A binder to this site faces mixed chemistry: a helical stretch that runs from acidic side chains through hydrophobic ones to basic ones, bordered by loops whose backbone offers hydrogen bonds. The target is an SseB N-terminal domain-containing protein from Kibdelosporangium, and the binder is an antibody Fv. All structures and binding effects here are computed, not measured.

Target sequence: MVAAFRRATVYAERHDTAIPMRDYPAGQGLWLPVYSSLAEMARSLGRECAFFSLSGADLLDDLVPCLTRAHGRIIAVMLDPDSAHAMAFPPVRGIVPDDIAVSGGGR

Starting binder: VH: EVKLEESGGGLVQPGGSMKLSCAASGFSSKRYVVDWVRQSPEKGLEWVAEIMNVLGLEAIHYAESVKGRFTVSRDDSKSSVYLQMNSLRAEDTGIYYCSGEGLEYWGQGTLVTVSA VL: QVVLTQSPGIMSASPGEKVTITCSASSSVNFMYWFQQKPGTSPKLWIYSTSNLASGVPARFRGSGSGTSYSLTISRMEAEDAATYYCQQVSDFTMTFGGGTKLEIK

Modelled complex:
Amino acid sequence: MVAAFRRATVYAERHDTAIPMRDYPAGQGLWLPVYSSLAEMARSLGRECAFFSLSGADLLDDLVPCLTRAHGRIIAVMLDPDSAHAMAFPPVRGIVPDDIAVSGGGR
Amino acid sequence: EVKLEESGGGLVQPGGSMKLSCAASGFSSKRYVVDWVRQSPEKGLEWVAEIMNVLGLEAIHYAESVKGRFTVSRDDSKSSVYLQMNSLRAEDTGIYYCSGEGLEYWGQGTLVTVSA
Amino acid sequence: QVVLTQSPGIMSASPGEKVTITCSASSSVNFMYWFQQKPGTSPKLWIYSTSNLASGVPARFRGSGSGTSYSLTISRMEAEDAATYYCQQVSDFTMTFGGGTKLEIK
């Protein structure tokens, strides 16, 4: 699951240099929405947006750690949010680098 | 290994300007994070500004106390980060460090003295 | 902005004593960082992400805490541990530091 995601290309919205994220239930953390295709992004957002693409590996190893440090918030990745096949990648050991991983029971 | 070395400090009058340089090498091609942090006996350690670039996405942030007066810039061809300091005040006096990779690596610092 | 208050400001410990330094945040934070600084040198990252020891840091050091209350603990003081320790956090792209705790050897 994680290995396949790491090899995949995903798409994310951008506002200039900012990356929009969602608050996860009232102050518990942030969700970073990413999309498996531009069609999934268009369906979820329902509007035009600037975007970029990256590998799942670059997302988990480089982007999420930088955003985590800069925001000071726990960040989980949400693949294809608002879909029946939505998938979460929590910031735990085995998914993100240990220096930003939280205690989450091995996932 | 990340290496950082500051230069450009010295004496300056209030209201004056000064530009600090940080020779910064050894960063990953995928991400680059440099912070300016200053230290004085009165205030201790105080974050000043950050420039980061991750996967081509650049962001710059400033402490409220220096916003509008200080500007961070980067010159990749010289492997350097700069801190342009304008409208300097006595409270800006201190040792200025550049630090890399989320404060993991530190230079030795350069002294800035703002005094009439 | 999040204000970090360290306690005590200065303390002494004999070799072998347990040392605890606290850092209180004015609002909840998710991650706390600790730095060691000796006179005439730059700060060194000591503990990152609350509880992880930086490279080369002796196992006698421990970081802990959550929310607004964090601590750095030395299980058995050694002479080389005499230094000033600073806590640090980042929230919404803004870093702040505690005022420092000067730890001296008796």
């Amino acid at each position: 699951m994680v290995a396949a995601f790491r090899r995949a290309t995903v798409y994310a919205e951008r506002h200039d240099t900012a990356i929009p994220m969602r608050d996860y239930p009232a102050g518990q953390g942030l969700w970073l929405p990413v999309y498996s295709s531009l069609a999934e992004m268009a369906r979820s957002l329902g509007r035009e947006c600037a975007f970029f693409s990256l590998s799942g590996a670059d997302l988990l190893d480089d982007l999420v750690p930088c955003l985590t440090r800069a925001h000071g918030r726990i960040i989980a990745v949400m693949l294809d949010p608002d879909s029946a096949h939505a998938m979460a990648f929590p910031p735990v050991r085995g998914i993100v680098p240990d220096d930003i991983a939280v205690s989450g029971g091995g996932r | 290994e990340v290496k950082l070395e500051e230069s450009g400090g010295g004496l300056v009058q209030p209201g004056g300007s000064m530009k600090l340089s940080c020779a910064a090498s050894g960063f990953s091609s995928k991400r680059y994070v440099v912070d300016w942090v200053r230290q004085s006996p009165e205030k201790g350690l105080e974050w000043v500004a950050e420039i980061m670039n991750v996967l081509g996405l650049e962001a710059i942030h400033y402490a409220e106390s220096v916003k509008g007066r200080f500007t961070v810039s980067r010159d990749d061809s010289k492997s350097s980060v700069y801190l342009q300091m304008n409208s300097l005040r006595a409270e800006d006096t201190g040792i200025y460090y550049c630090s890399g990779e989320g404060l993991e690596y530190w230079g030795q610092g350069t002294l800035v003295t703002v005094s009439a | 902005q999040v204000v970090l208050t360290q306690s005590p400001g200065i303390m002494s410990a004999s070799p072998g004593e347990k040392v605890t330094i606290t850092c209180s945040a004015s609002s909840s934070v998710n991650f706390m960082y600790w730095f060691q600084q000796k006179p005439g040198t730059s700060p060194k990252l000591w503990i990152y992400s609350t509880s992880n020891l930086a490279s080369g840091v002796p196992a006698r050091f421990r970081g802990s805490g959550s929310g607004t209350s964090y601590s750095l603990t030395i299980s058995r003081m050694e002479a080389e541990d005499a230094a000033t320790y600073y806590c640090q956090q980042v929230s919404d792209f803004t870093m702040t530091f505690g005022g420092g705790t000067k730890l001296e050897i008796k």

Numbering runs sequentially along each chain. Binder residues are marked VH or VL, and unmarked residues belong to the target. Each design is compared with the parent, the best design so far, which changes only where stated.

VL S49, in CDR-L2, hydrogen-bonds to the backbone of D99. Is binding preserved, improved or reduced following VL S49->D?

Prediction: Reduced. The hydrogen bond goes, as does the packing of VL Y48 against D99. The two aspartates probably repel each other.

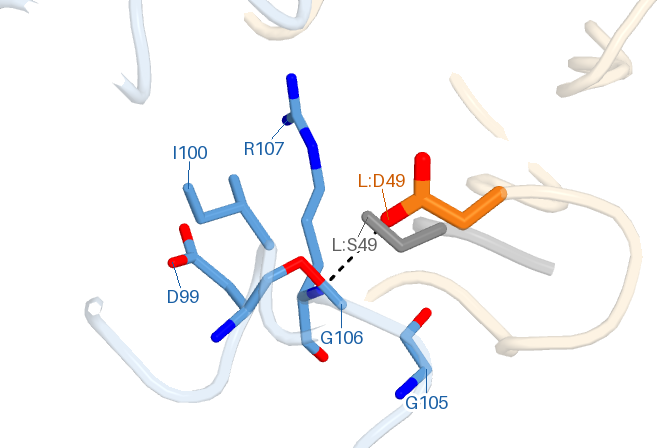
VL S49->D near D99 and I100, with old side chains gray, new ones orange and target residues blue. Here and below, any dashes link polar atoms that lie close in one sampled model; the discussion ignores those that don't recur across predictions.

VH V54 rests against D62, L63 and C66, and VH E58 grazes T17. VL S49 bonds to D99, while VL F93 lies against A70 and H71. Do VH V54->Y, VH E58->Y, VL S49->R and VL F93->M weaken the interaction?

Prediction: Yes, greatly. No reliable complex emerges, so contacts cannot single out a cause.

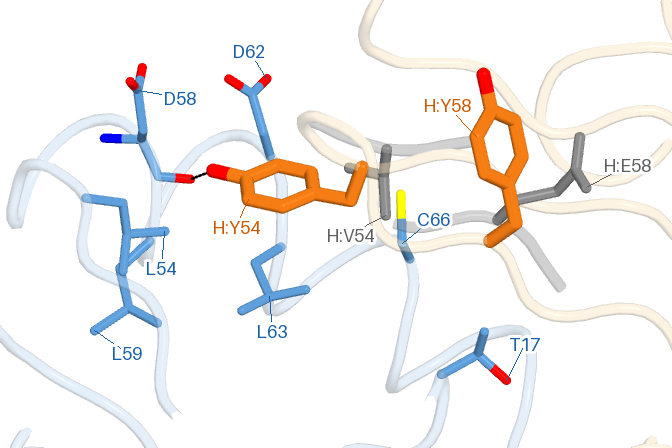
VH V54->Y and VH E58->Y near T17, D62, L63 and C66.

VL N30, in CDR-L1, hydrogen-bonds to the backbone of G72. If VL N30->Q were made, would binding suffer?

Prediction: No, it would improve. Glutamine bonds to the backbone of Q28 and I74 instead and settles against R73 and I74, while VL F31 also reaches R73. The extra methylene probably lets the amide bridge two target segments. This design becomes the parent.

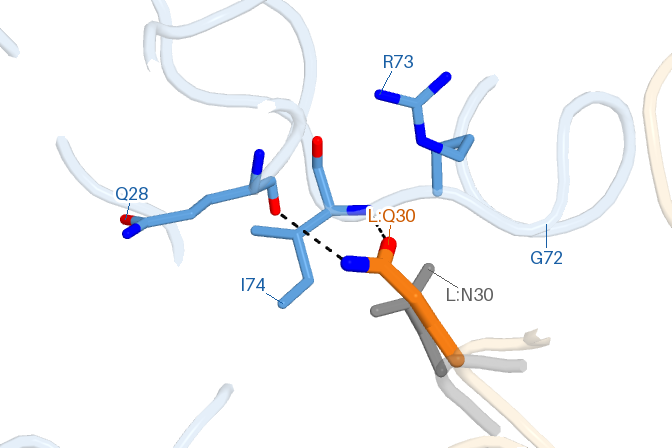
VL N30->Q beside Q28, G72, R73 and I74.

VH K30, in CDR-H1, forms a salt bridge with D58 and touches D62. VL V90, in CDR-L3, contacts A70. Are VH K30->E and VL V90->G harmful or helpful?

Prediction: Very harmful, leaving no dependable binding arrangement. A negative charge facing the aspartates is a plausible cause, though glycine also removes the side chain next to A70.

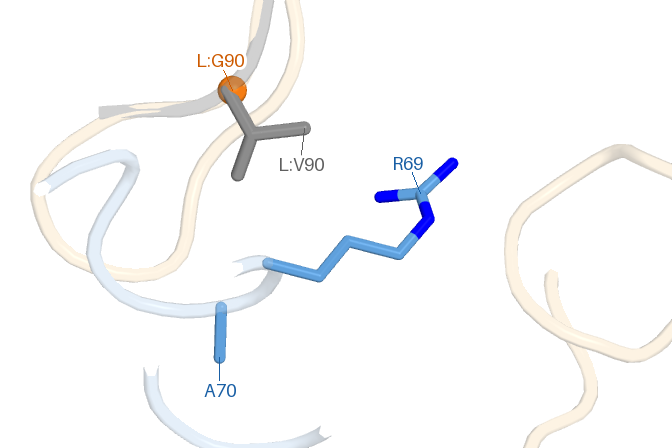
VL V90->G near R69 and A70, overlaid on the parent's pose.

VH R31 pairs with D62 and touches C66, and VH L55 leans on D58 and D62. VL V90 contacts A70, and VL D92 bonds backbone to backbone with H71. Before I order VH R31->Y, VH L55->I, VL V90->F and VL D92->T, do they hurt binding?

Prediction: Yes, badly. The binder cannot be placed with confidence. Losing the arginine's charge or crowding A70 could each contribute.

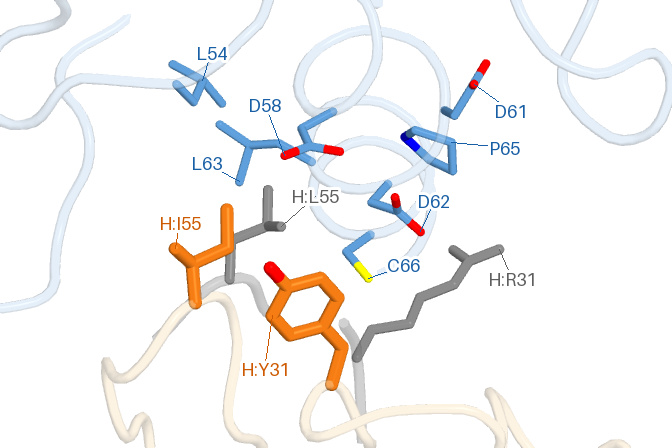
VH L55->I and VH R31->Y near D58, D62 and C66, overlaid on the parent's pose.

VL V90 touches A70. VL F93 lies against A70 and H71 and makes a backbone hydrogen bond with A70. Say we engineer in VL V90->T and VL F93->Y: gain, loss or no real change?

Prediction: Gain. Both keep their contacts, and neighboring VL D92 adds hydrogen bonds to H71 and the backbone of A70. Similar shapes with added hydroxyls may seat CDR-L3 better on this polar patch. Both substitutions join the parent.

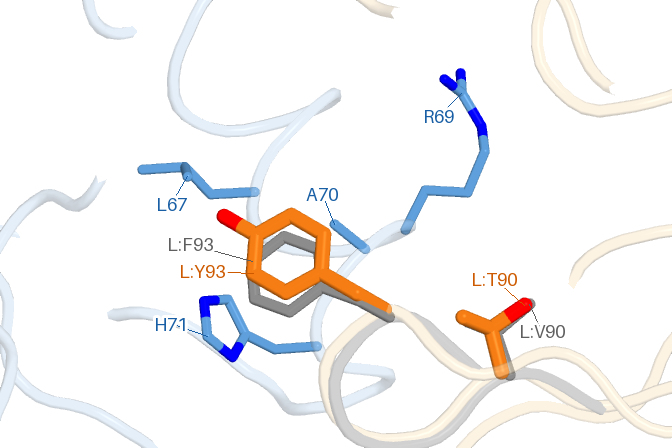
VL F93->Y and VL V90->T beside R69, A70 and H71.

VH K30 pairs with D58 and touches D62, and VL Q30 bonds to Q28 and I74. VL T90 contacts A70, and VL Y93 covers A70 and H71. How does binding change following VH K30->R, VL Q30->Y, VL T90->S and VL Y93->F?

Prediction: It is sharply reduced. The arginine keeps the salt bridge but leaves D62, the serine shifts to R69, and the phenylalanine retains its contacts. VL Y30 merely rests on I74, and VL F31 and VL D92 lose some contacts. The missing glutamine bonds may explain part of the drop.

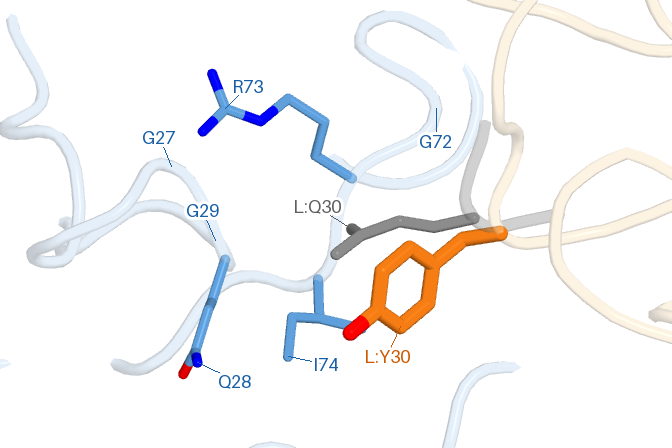
VL Q30->Y beside Q28, R73 and I74.

With VL Q30 bonded to Q28 and I74, and VL Y93 covering A70 and H71, do VL Q30->Y and VL Y93->G weaken the interaction?

Prediction: Yes, severely, and no credible complex forms. Removing both the amide and the ring probably loosens CDR-L1 and CDR-L3 together.

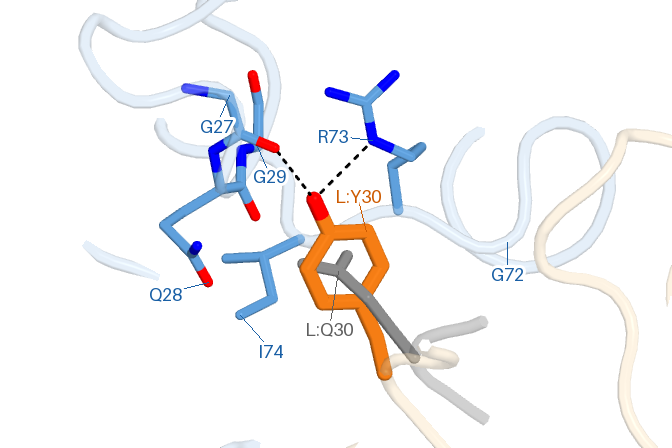
VL Q30->Y near Q28, G72 and I74.

VH Y32 has no lasting target contact, and VH G102, in CDR-H3, only brushes R69. VL F31 lies across T68, G72, R73 and I74, while VL S91 grazes A70 and H71. With VH Y32->M, VH G102->P, VL F31->M and VL S91->R, would binding suffer?

Prediction: No, it would improve. The proline now presses against R69, and VL M31 covers the same patch as the phenylalanine. VH M32 and VL R91 make little or no contact. Proline may add surface and stiffen its loop, but its share cannot be separated. All four substitutions are carried forward.

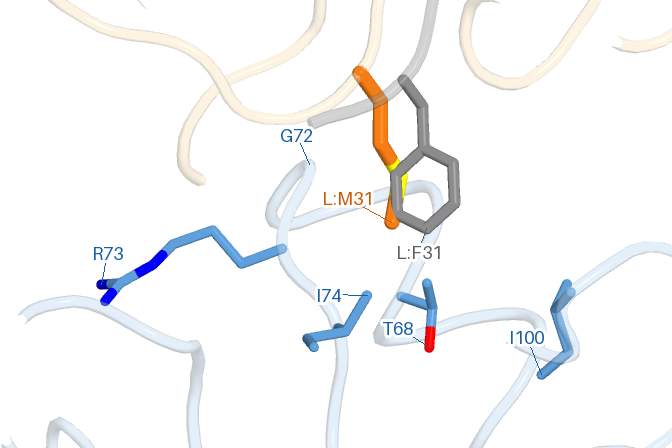
VL F31->M against T68, G72, R73 and I74.

VH L55 touches D58, VH P102 and VL Y33 both contact R69, and VL D92 bonds to A70 and H71. Are VH L55->R, VH P102->M, VL Y33->M and VL D92->V harmful or helpful?

Prediction: Strongly harmful. The arginine gains salt bridges to D58 and D62, and VH M102 reaches R69 and A70. However, VL M33 loses touch with the target and VL V92 gives up the bonds to H71, which may outweigh those gains.

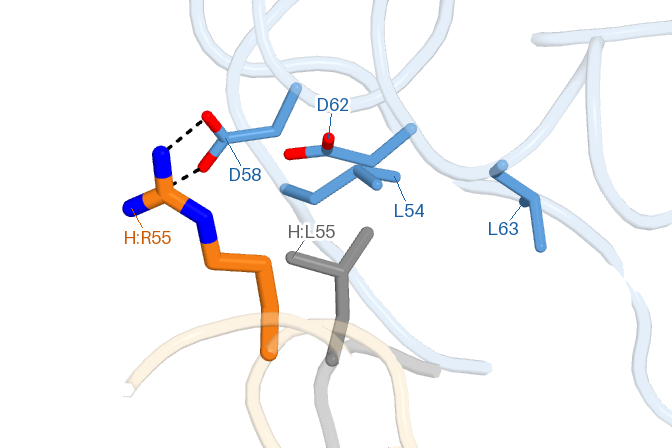
VH L55->R beside D58 and D62.

VH R31 pairs with D62 and touches C66, while VL S49 now only skims D99. Before I order VH R31->Y and VL S49->H, do they hurt binding?

Prediction: Yes, considerably. The tyrosine keeps C66 and bonds to R69, and the histidine bonds to the D99 backbone and touches I100. These additions apparently cannot repay the lost salt bridge and the withdrawal of VH K30 from D62.

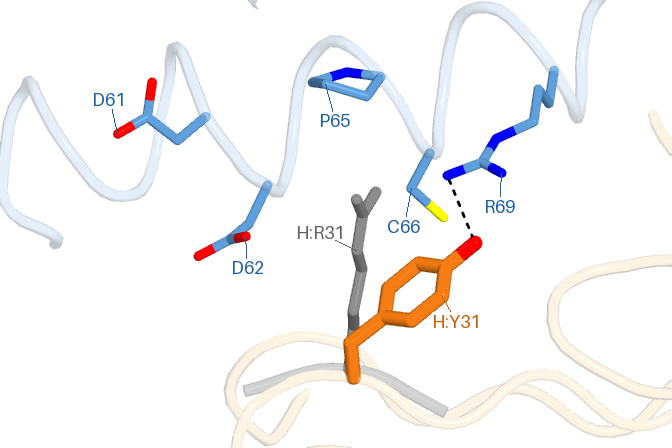
VH R31->Y beside D62, C66 and R69.

VH V54 sits against D62, L63 and C66, and VH L55 against D58. VL M31 spans T68 and G72 through I74, while VL T90 bonds to R69 and touches A70. Say we introduce VH V54->I, VH L55->H, VL M31->D and VL T90->Y: gain, loss or no real change?

Prediction: A large loss. The isoleucine keeps its contacts and the histidine bonds to D62, but VH R31 loses its salt bridge there. VL D31 disengages, probably too short and polar for its patch, and VL Y90 rests on R69 without the hydrogen bond.

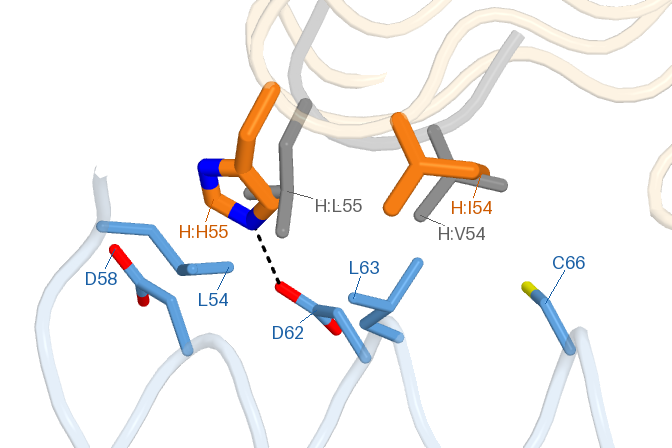
VH L55->H and VH V54->I near D58, D62, L63 and C66.

VH P102 contacts R69, VL Q30 bonds to Q28 and I74, VL R91 grazes A70, H71 and R73, and VL Y93 covers A70 and H71. Is binding preserved, improved or reduced following VH P102->Q, VL Q30->D, VL R91->Q and VL Y93->I?

Prediction: Greatly reduced, with no trustworthy structure to inspect. Aspartate's shorter reach and inability to donate side-chain hydrogen bonds may be one factor.

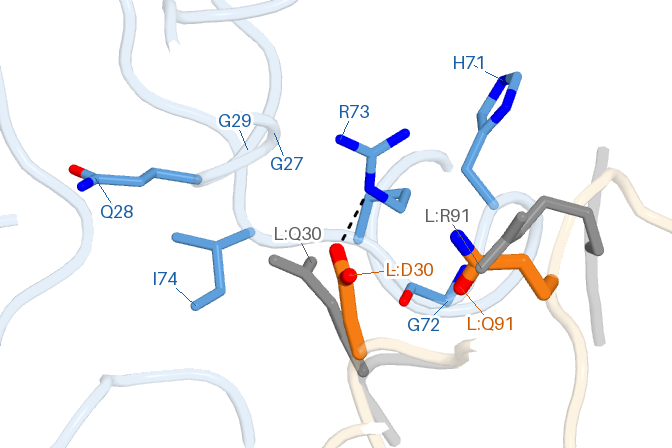
VL Q30->D and VL R91->Q near Q28, H71 and I74.

VH K30 pairs with D58, VH E58 brushes T17, VH L103 brushes R69, and VL Y93 bonds through its backbone to A70. Do VH K30->R, VH E58->S, VH L103->D and VL Y93->P weaken the interaction?

Prediction: Yes, drastically, and the binder's position becomes uncertain. Proline lacks a backbone NH and could disturb the pairing with A70, though the other substitutions may also matter.

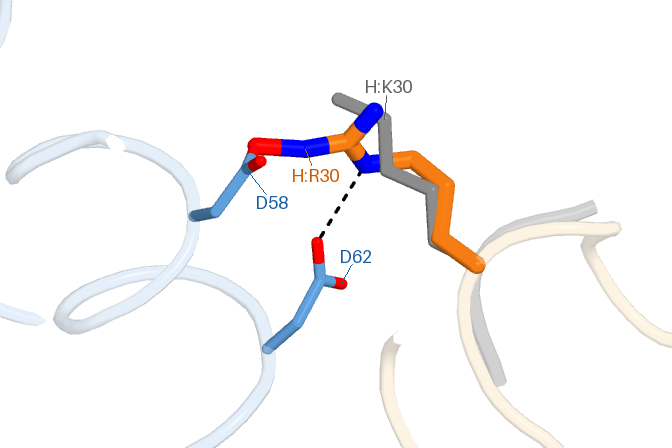
VH K30->R near D58 and D62.

VH L57, in CDR-H2, nestles against R14 and F52. If VH L57->A were made, would binding suffer?

Prediction: Yes, heavily. Alanine leaves F52 and hardly reaches R14, and VH R31 also loses D62 and C66. The leucine's hydrophobic bulk seems to hold VH in position along the helix.

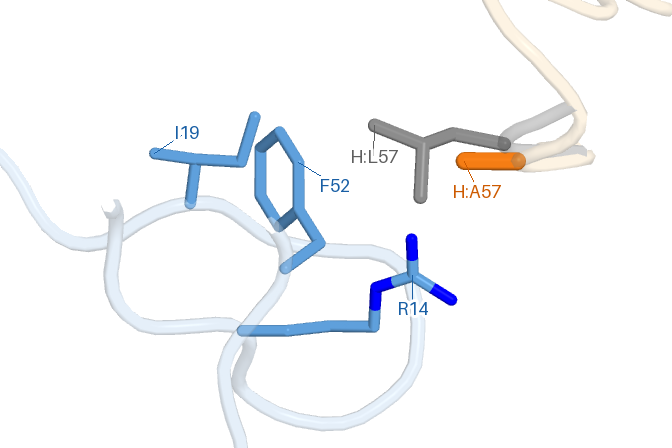
VH L57->A near R14, I19 and F52.

VL M31 spans T68 and G72 through I74, and VL Y93 covers A70 and H71. Are VL M31->F and VL Y93->G harmful or helpful?

Prediction: Very harmful. Phenylalanine keeps the methionine's contacts. Glycine retains the backbone bond to A70 but loses the packing, and VL D92 loses a bond to H71, making the missing ring the likelier cause.

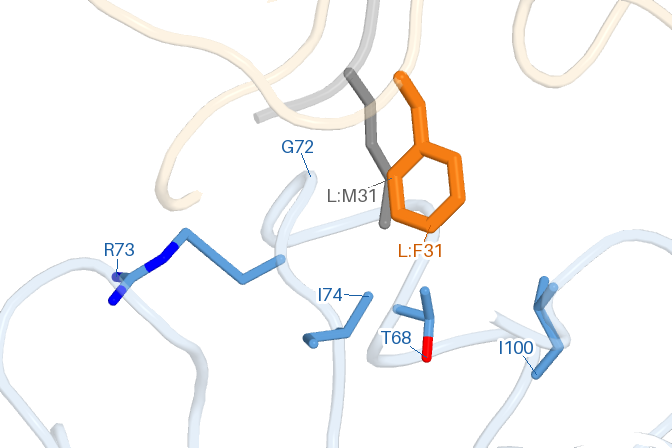
VL M31->F against T68, G72, R73 and I74.

VH V54 meets D62, L63 and C66, and VH L57 meets R14 and F52. VL Y33 touches R69, and VL D92 bonds to A70 and H71. Before I order VH V54->M, VH L57->K, VL Y33->F and VL D92->W, do they hurt binding?

Prediction: Yes, severely, and no convincing complex results. Lysine may be unwelcome between positive R14 and nonpolar F52, but nothing isolates that effect.

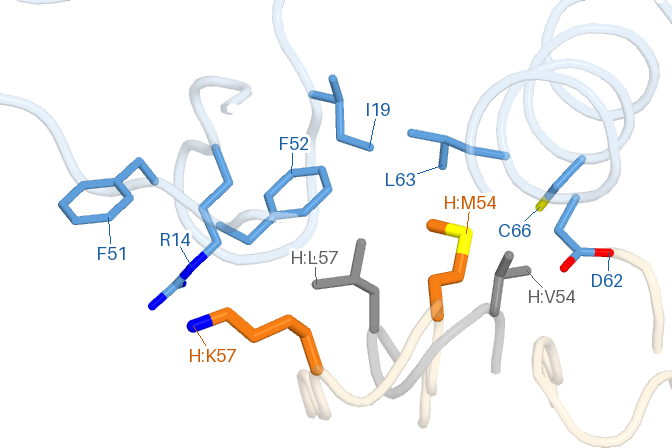
VH V54->M and VH L57->K near R14, F52, L63 and C66.

VH K30 pairs with D58 and touches D62, while VL Y93 covers A70 and H71. Say we make VH K30->H and VL Y93->T: gain, loss or no real change?

Prediction: A large loss, with no well-defined binding mode. A mostly neutral histidine probably replaces lysine poorly, and threonine offers less surface than a ring.

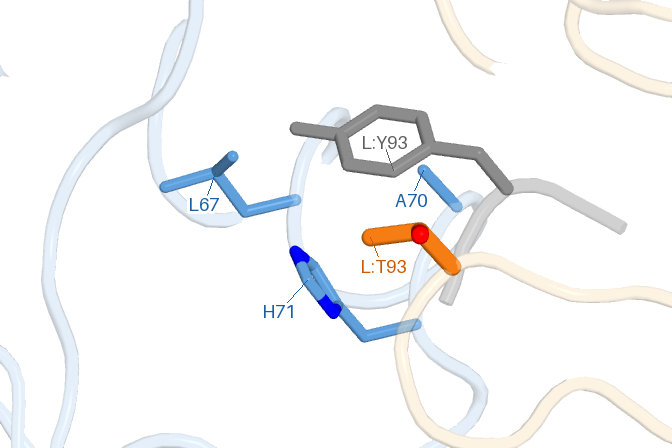
VL Y93->T near L67, A70 and H71.

The best design carries VH Y32->M, VH G102->P, VL N30->Q, VL F31->M, VL V90->T, VL S91->R and VL F93->Y. It is predicted to bind far better than the starting antibody, with a confidently modelled interface.

Final binder: VH: EVKLEESGGGLVQPGGSMKLSCAASGFSSKRMVVDWVRQSPEKGLEWVAEIMNVLGLEAIHYAESVKGRFTVSRDDSKSSVYLQMNSLRAEDTGIYYCSGEPLEYWGQGTLVTVSA VL: QVVLTQSPGIMSASPGEKVTITCSASSSVQMMYWFQQKPGTSPKLWIYSTSNLASGVPARFRGSGSGTSYSLTISRMEAEDAATYYCQQTRDYTMTFGGGTKLEIK

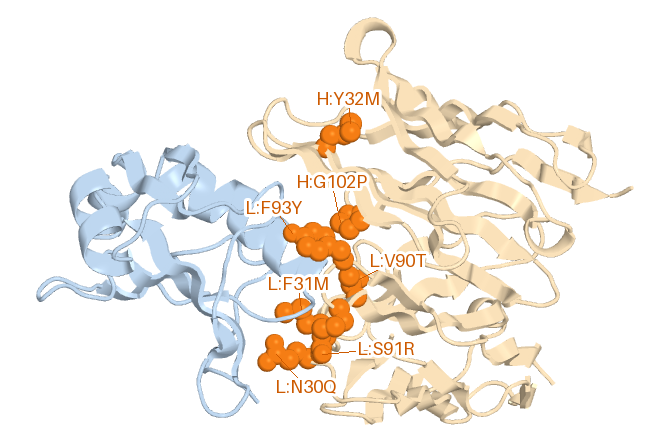
The final complex, with the target pale blue, the binder pale orange and the substituted side chains as orange spheres.

On VH, the predictions favor positive charge facing D58 and D62, supplied by VH K30 and VH R31. Hydrophobic VH V54 suits L63 and C66, and VH L57 provides bulk against F52. R69 is met by VH P102 and VL Y33, with hydrogen bonds from VL Q88 and VL T90.

On VL, they favor a long amide at position 30 to reach the backbone of Q28 and I74, and a sizeable nonpolar residue at 31. VL D92 and an aromatic ring at VL 93 hold A70 and H71.

The clearest things to avoid are shrinking VH L57 and placing an acid at VL 49, beside D99. Combined substitutions also argue, less directly, against removing the CDR-H1 charges or the ring at VL 93, and against trading established contacts for new salt bridges or hydrogen bonds.